An isoleucine on a helix, a greasy side chain among polar and charged neighbours, marks the site we are looking at. It belongs to a response regulator from Arenibacter, and our binder is a nanobody.

Here is the target, possibly one domain of the protein: MIPLVYIIDDDLVSQFATQYRLKQAIGECSLVSFDSAKEGLKGFIDQLTDGKKLPDILFLDLEMPNMDGWEFLKEFRNIHNNNIPTEIYVLSAFANAEDRKKVKNHPMVKGYFNKPLTLVDAKKIVINKQKVKLSSD

And here is the starting nanobody: QVQLQESGGGLVQSGGSLRLSCAASRNFKSLYRMGWYRQAPGNQRELVASIMRSGLTFYVDSVKGRFTISRDIAENTVYLQMNSLNPEDTAVYYCKGYRWSDGKPISYWGKGTQVTVSS

Numbering is sequential along each chain, not an antibody scheme. Every structure and every change in binding here is a computer prediction, not a measurement.

That isoleucine is the target's I45. The binder's R33, in CDR1, and M52, in CDR2, both rest against it. CDR2 also reaches target K38, L41, K42 and E75, while CDR3 covers target L48 and T49. Each candidate carries mutations in the binder and is compared with the baseline, the best design so far.

We begin in CDR3, with W to L at position 100 and D to S at position 102. W100 leans on target L48, and D102 has no lasting partner. The candidate ranks better and becomes the baseline. L100 just brushes target I79 and N81, while S102 makes a backbone hydrogen bond to target N83. The loop may have settled more comfortably, but neither mutation can be credited alone.

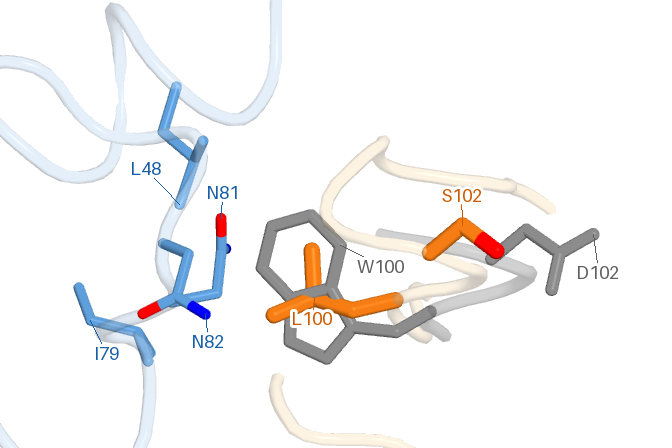
W to L at position 100 and D to S at position 102, old side chains gray and new orange, with target L48, I79, N81 and N82 in blue. Here and below, any dashes link polar atoms that lie close in one sampled model; a bond that most other predictions lack is treated as absent in the text.

Next comes R to D at position 33. Besides touching target I45, the arginine forms a salt bridge with D46 and a hydrogen bond to T49. Predicted binding is sharply reduced, and the model cannot place the binder reliably. A short acid probably loses those bonds and repels D46.

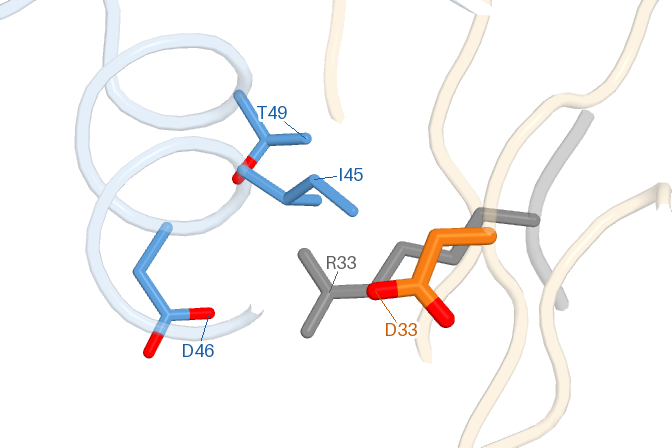
R to D at position 33, with target I45, D46 and T49.

Now take L to I at position 100, where leucine grazes target I79 and N81. This ranks worse, with an uncertain pose. Branching nearer the backbone might disturb the loop, but such faint contacts don't explain the result.

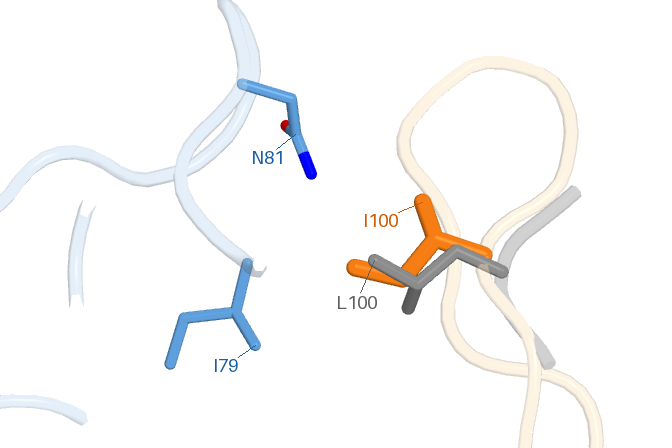
L to I at position 100, beside target I79 and N81.

We pair R to P at position 33 with Y to V at position 98. R33 engages target I45, D46 and T49, and Y98, in CDR3, lies against T49. Predicted affinity is far lower, and no dependable complex emerges. Proline may distort CDR1, and valine may be too short to replace a ring.

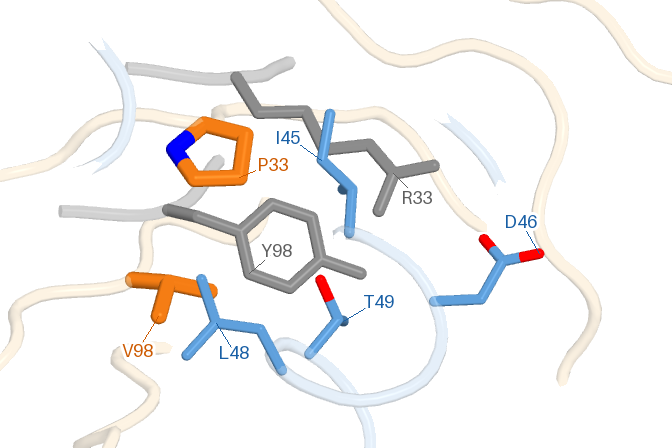
R to P at position 33 and Y to V at position 98, with target I45, D46, L48 and T49.

What about R to K at position 33, with S to Y at position 102? The old residues hold the salt bridge to target D46 and the backbone bond to target N83. By the model, this candidate is much less likely to bind, and its contacts are unresolved. Keeping the positive charge is not enough here, though the bulky tyrosine could be responsible.

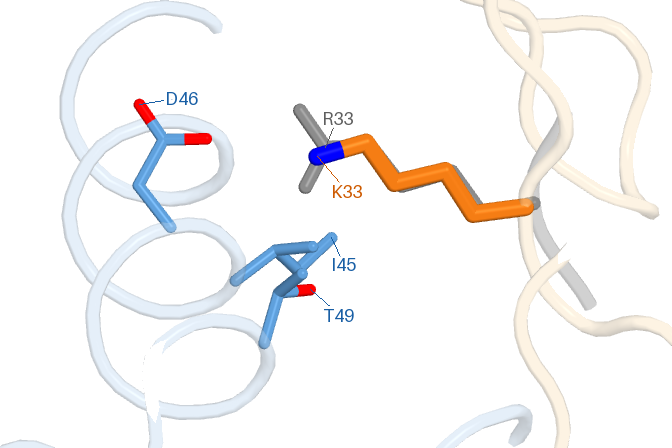
R to K at position 33, near target I45, D46 and T49.

Another candidate combines Y to F at position 32, F to L at position 58 and L to I at position 100. On the target, Y32 hydrogen-bonds to T49 and touches I79, F58 lies along K38 and K42, and L100 skims I79 and N81. It ranks far worse, without a trustworthy pose. The isoleucine is already unfavorable alone, and the other mutations may add to the cost.

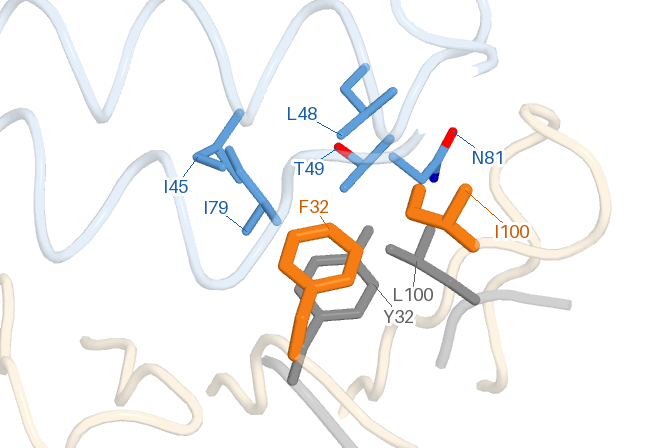
Y to F at position 32 and L to I at position 100, with target I45, L48, T49, I79 and N81.

Consider Y to R at position 98, replacing the ring against target T49. Predicted binding drops steeply, and the new contacts are uncertain. A flexible, charged chain is probably a poor substitute for a flat packing surface.

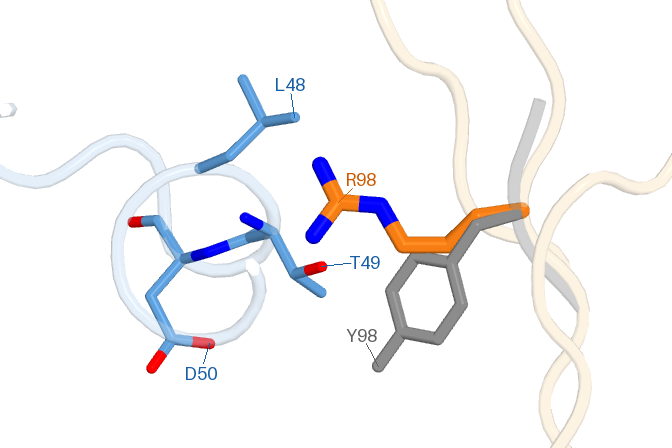
Y to R at position 98, laid onto the baseline's pose, with target L48, T49 and D50.

In CDR2, we try L to S at position 56, where leucine rests on target E75. The candidate ranks far worse and finds no clear placement. Even glutamate has a nonpolar stem, and serine is presumably too small and polar to cover it.

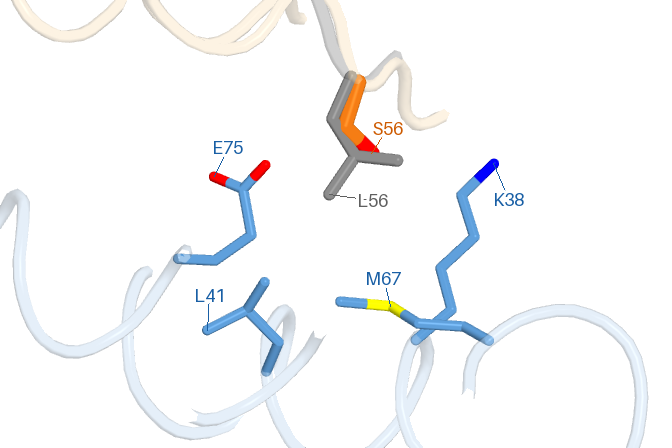
L to S at position 56, laid onto the baseline's pose, with target K38, L41, M67 and E75.

Now we have R to M at position 33, M to Y at position 52 and L to I at position 56. R33 and M52 share target I45, R33 also bonds to D46 and T49, and L56 meets E75. Predicted affinity is much lower, with no reliable geometry. Tyrosine might crowd I45, but we cannot separate the three effects.

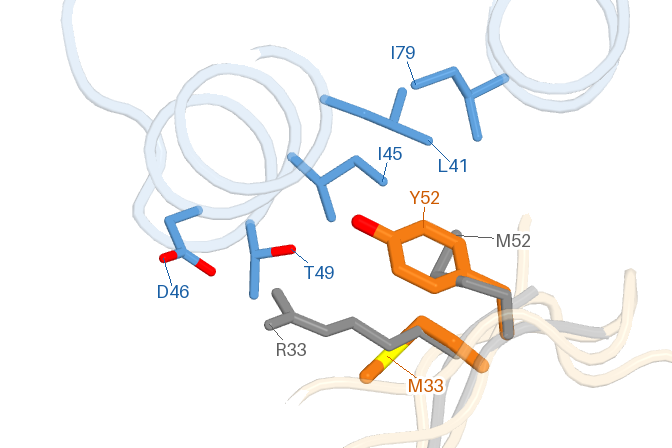
R to M at position 33 and M to Y at position 52, laid onto the baseline's pose, with target L41, I45, D46, T49 and I79.

Back at the ring touching target T49, we make Y to L at position 98. This is far less likely to bind, by the model, which settles on no pose. Hydrophobic character alone seems insufficient, so shape may matter.

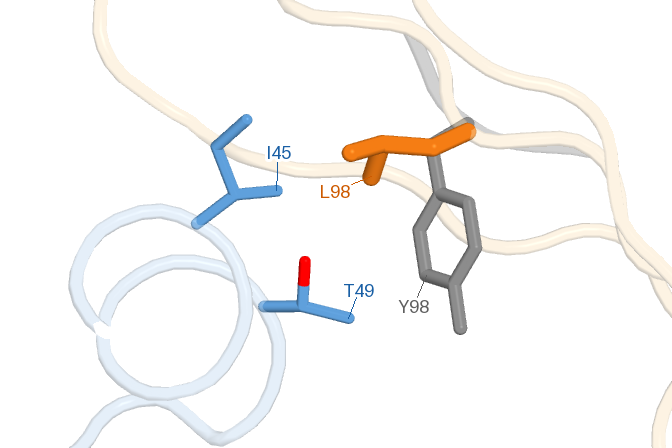
Y to L at position 98, with target I45 and T49.

The next candidate has S to I at position 54, L to P at position 56 and Y to R at position 98. S54 hydrogen-bonds to target E75, L56 leans on that same glutamate, and Y98 meets target T49. It ranks far worse, its interface undefined. The arginine alone does similar damage, so we learn little about the other two.

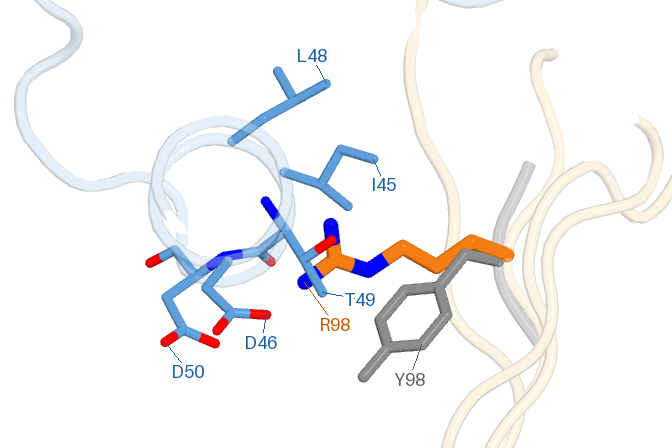
Y to R at position 98, laid onto the baseline's pose, with target I45, D46, L48, T49 and D50.

Then comes Y to F at position 98, again opposite target T49. Predicted binding is improved, and F98 joins the baseline. The ring keeps T49 and also reaches target L48. Set beside arginine, leucine and valine, this suggests that the position wants an aromatic ring and has no need of the hydroxyl.

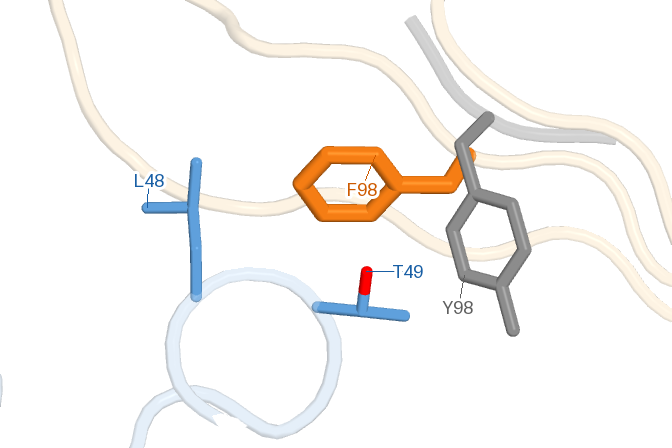
Y to F at position 98, with target L48 and T49.

In CDR1, we try Y to F at position 32 alone. In this baseline, the tyrosine only grazes target N78 and I79. The candidate ranks better, and we carry it forward. F32 nestles against target L48, T49 and I79; meanwhile the binder's P105 gains T49 and F98 loses L48. Without its hydroxyl, the ring probably sits more easily on this largely nonpolar patch.

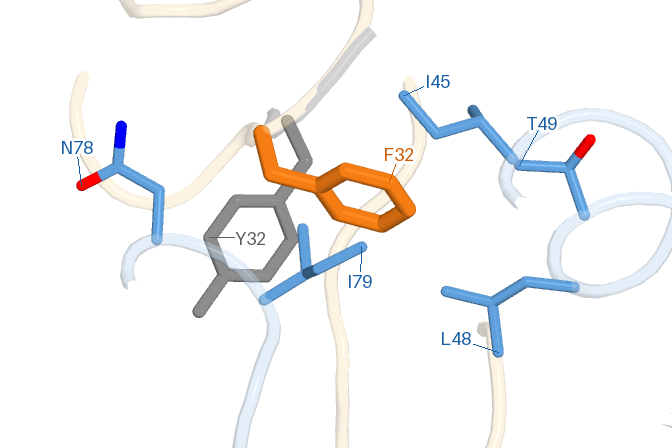
Y to F at position 32, with target I45, L48, T49, N78 and I79.

Next is R to G at position 33, where arginine still engages target I45, D46 and T49. Predicted affinity falls a long way, and no convincing pose remains. Glycine offers no side chain for packing and may loosen the loop.

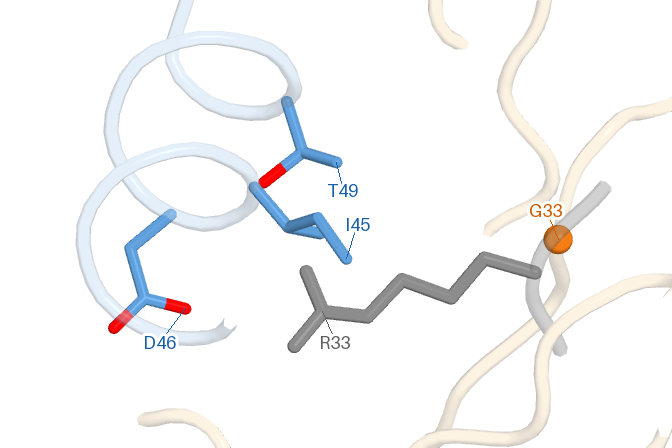
R to G at position 33, with target I45, D46 and T49.

In CDR2, R to L at position 53 comes with F to G at position 58. R53 brushes target N78, and F58 lies along target K38 and K42. The pair ranks far worse, with placement in doubt. Stripping the ring from the lysines' hydrocarbon stems is the likelier cause, though it isn't isolated.

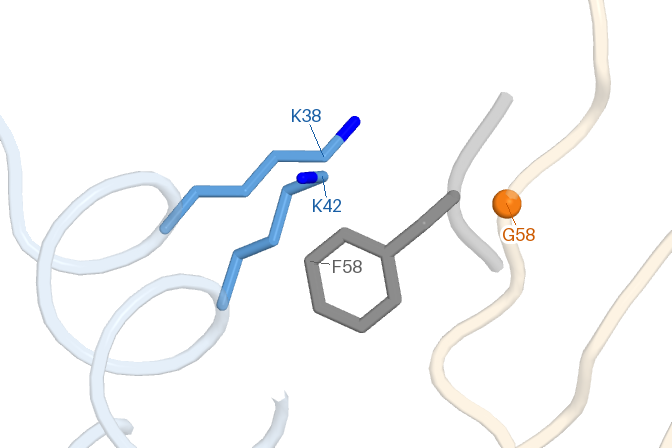
F to G at position 58, with target K38 and K42.

Now combine R to L at position 33, S to T at position 101 and G to S at position 103. R33 holds target I45, D46 and T49, S101 has no regular partner, and G103 skims target L48 and N83. Predicted affinity is higher, and all three enter the baseline.

L33 only brushes target I45 and T49, T101 makes a backbone hydrogen bond to target N81, and S103 grazes N81 and N83. Elsewhere in the binder, F58 gains target I45, P105 shifts from T49 to L48, F32 loses T49, and L100 loses a contact it had acquired with L48. So the salt bridge is dispensable in this combination. Perhaps the new bond and the repacking compensate, but we cannot say that leucine itself helps.

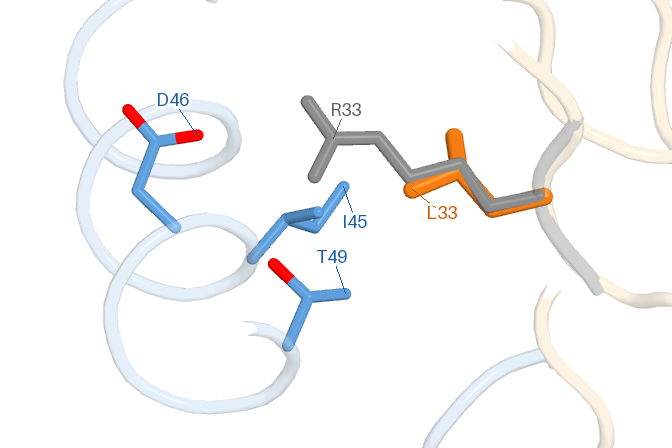
R to L at position 33, with target I45, D46 and T49.

We turn to F to V at position 58, where the ring now spans target K38, L41, K42 and I45. Predicted binding is greatly reduced, and the model offers no firm arrangement. Valine presumably cannot cover that stretch of helix, which fits the candidates carrying leucine or glycine here.

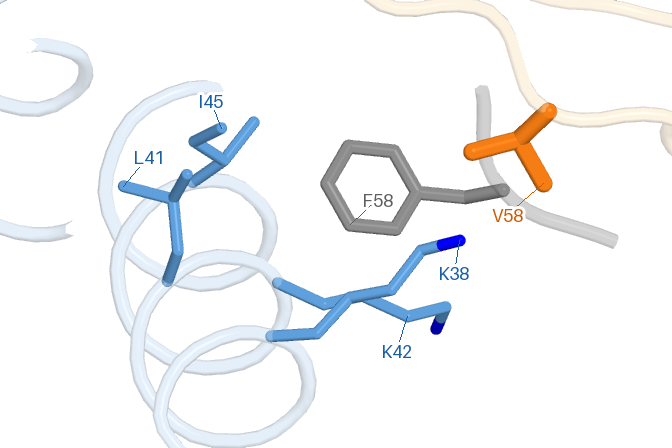
F to V at position 58, with target K38, L41, K42 and I45.

In CDR3, take K to G at position 104 and P to V at position 105. K104 lightly meets target G51, and P105 rests on target L48. This candidate ranks worse. G104 has no persistent contact, while V105 still reaches L48. The contacts explain little, though both mutations could make the loop floppier.

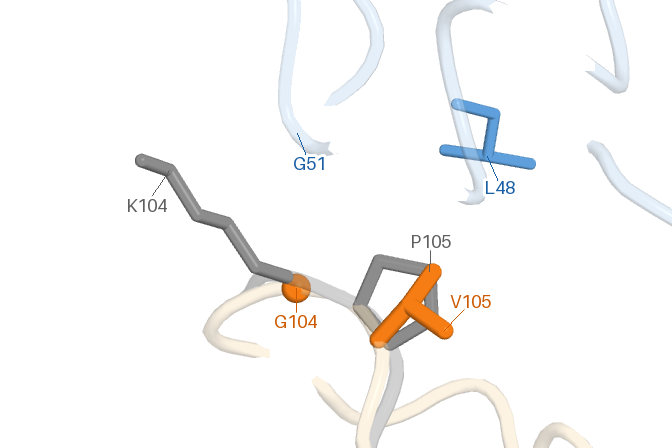
K to G at position 104 and P to V at position 105, with target L48 and G51.

The best design overall therefore carries F32, L33, F98, L100, T101, S102 and S103. It ranks far better than the start, and its interface is predicted with confidence.

Here is its sequence: QVQLQESGGGLVQSGGSLRLSCAASRNFKSLFLMGWYRQAPGNQRELVASIMRSGLTFYVDSVKGRFTISRDIAENTVYLQMNSLNPEDTAVYYCKGFRLTSSKPISYWGKGTQVTVSS

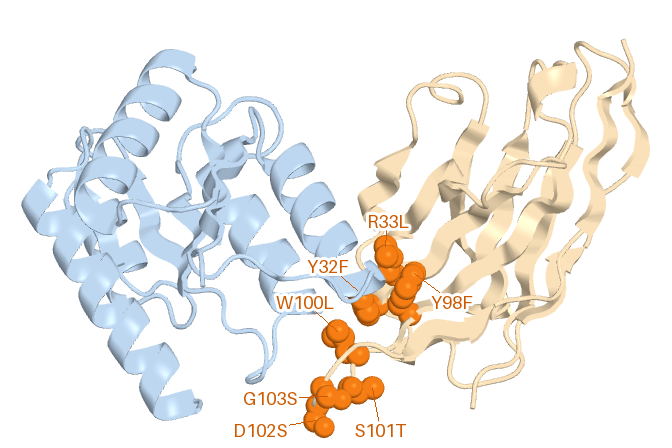
The whole final complex, target pale blue and binder pale orange, with side chains that differ from the start as orange spheres.

So what does this target want? The predictions favor aromatic rings against its helices: binder F58 across target K38, L41, K42 and I45, F32 on L48 and I79, and F98 on T49. They favor leucine at binder position 56 against target E75. The best design also keeps M52 on target I45, S54 hydrogen-bonded to E75 and a backbone bond from T57 to K38, though none of these is tested alone. In CDR3, the preferred arrangement has L100 on target I79, P105 on L48, and backbone hydrogen bonds from T101 and S102 to N81 and N83.

At binder position 33, the predictions accept arginine, or leucine alongside T101 and S103, and strongly disfavor aspartate and glycine. They also argue against isoleucine at 100, serine at 56, the glycine and valine pair at 104 and 105, and giving up the ring at either 58 or 98.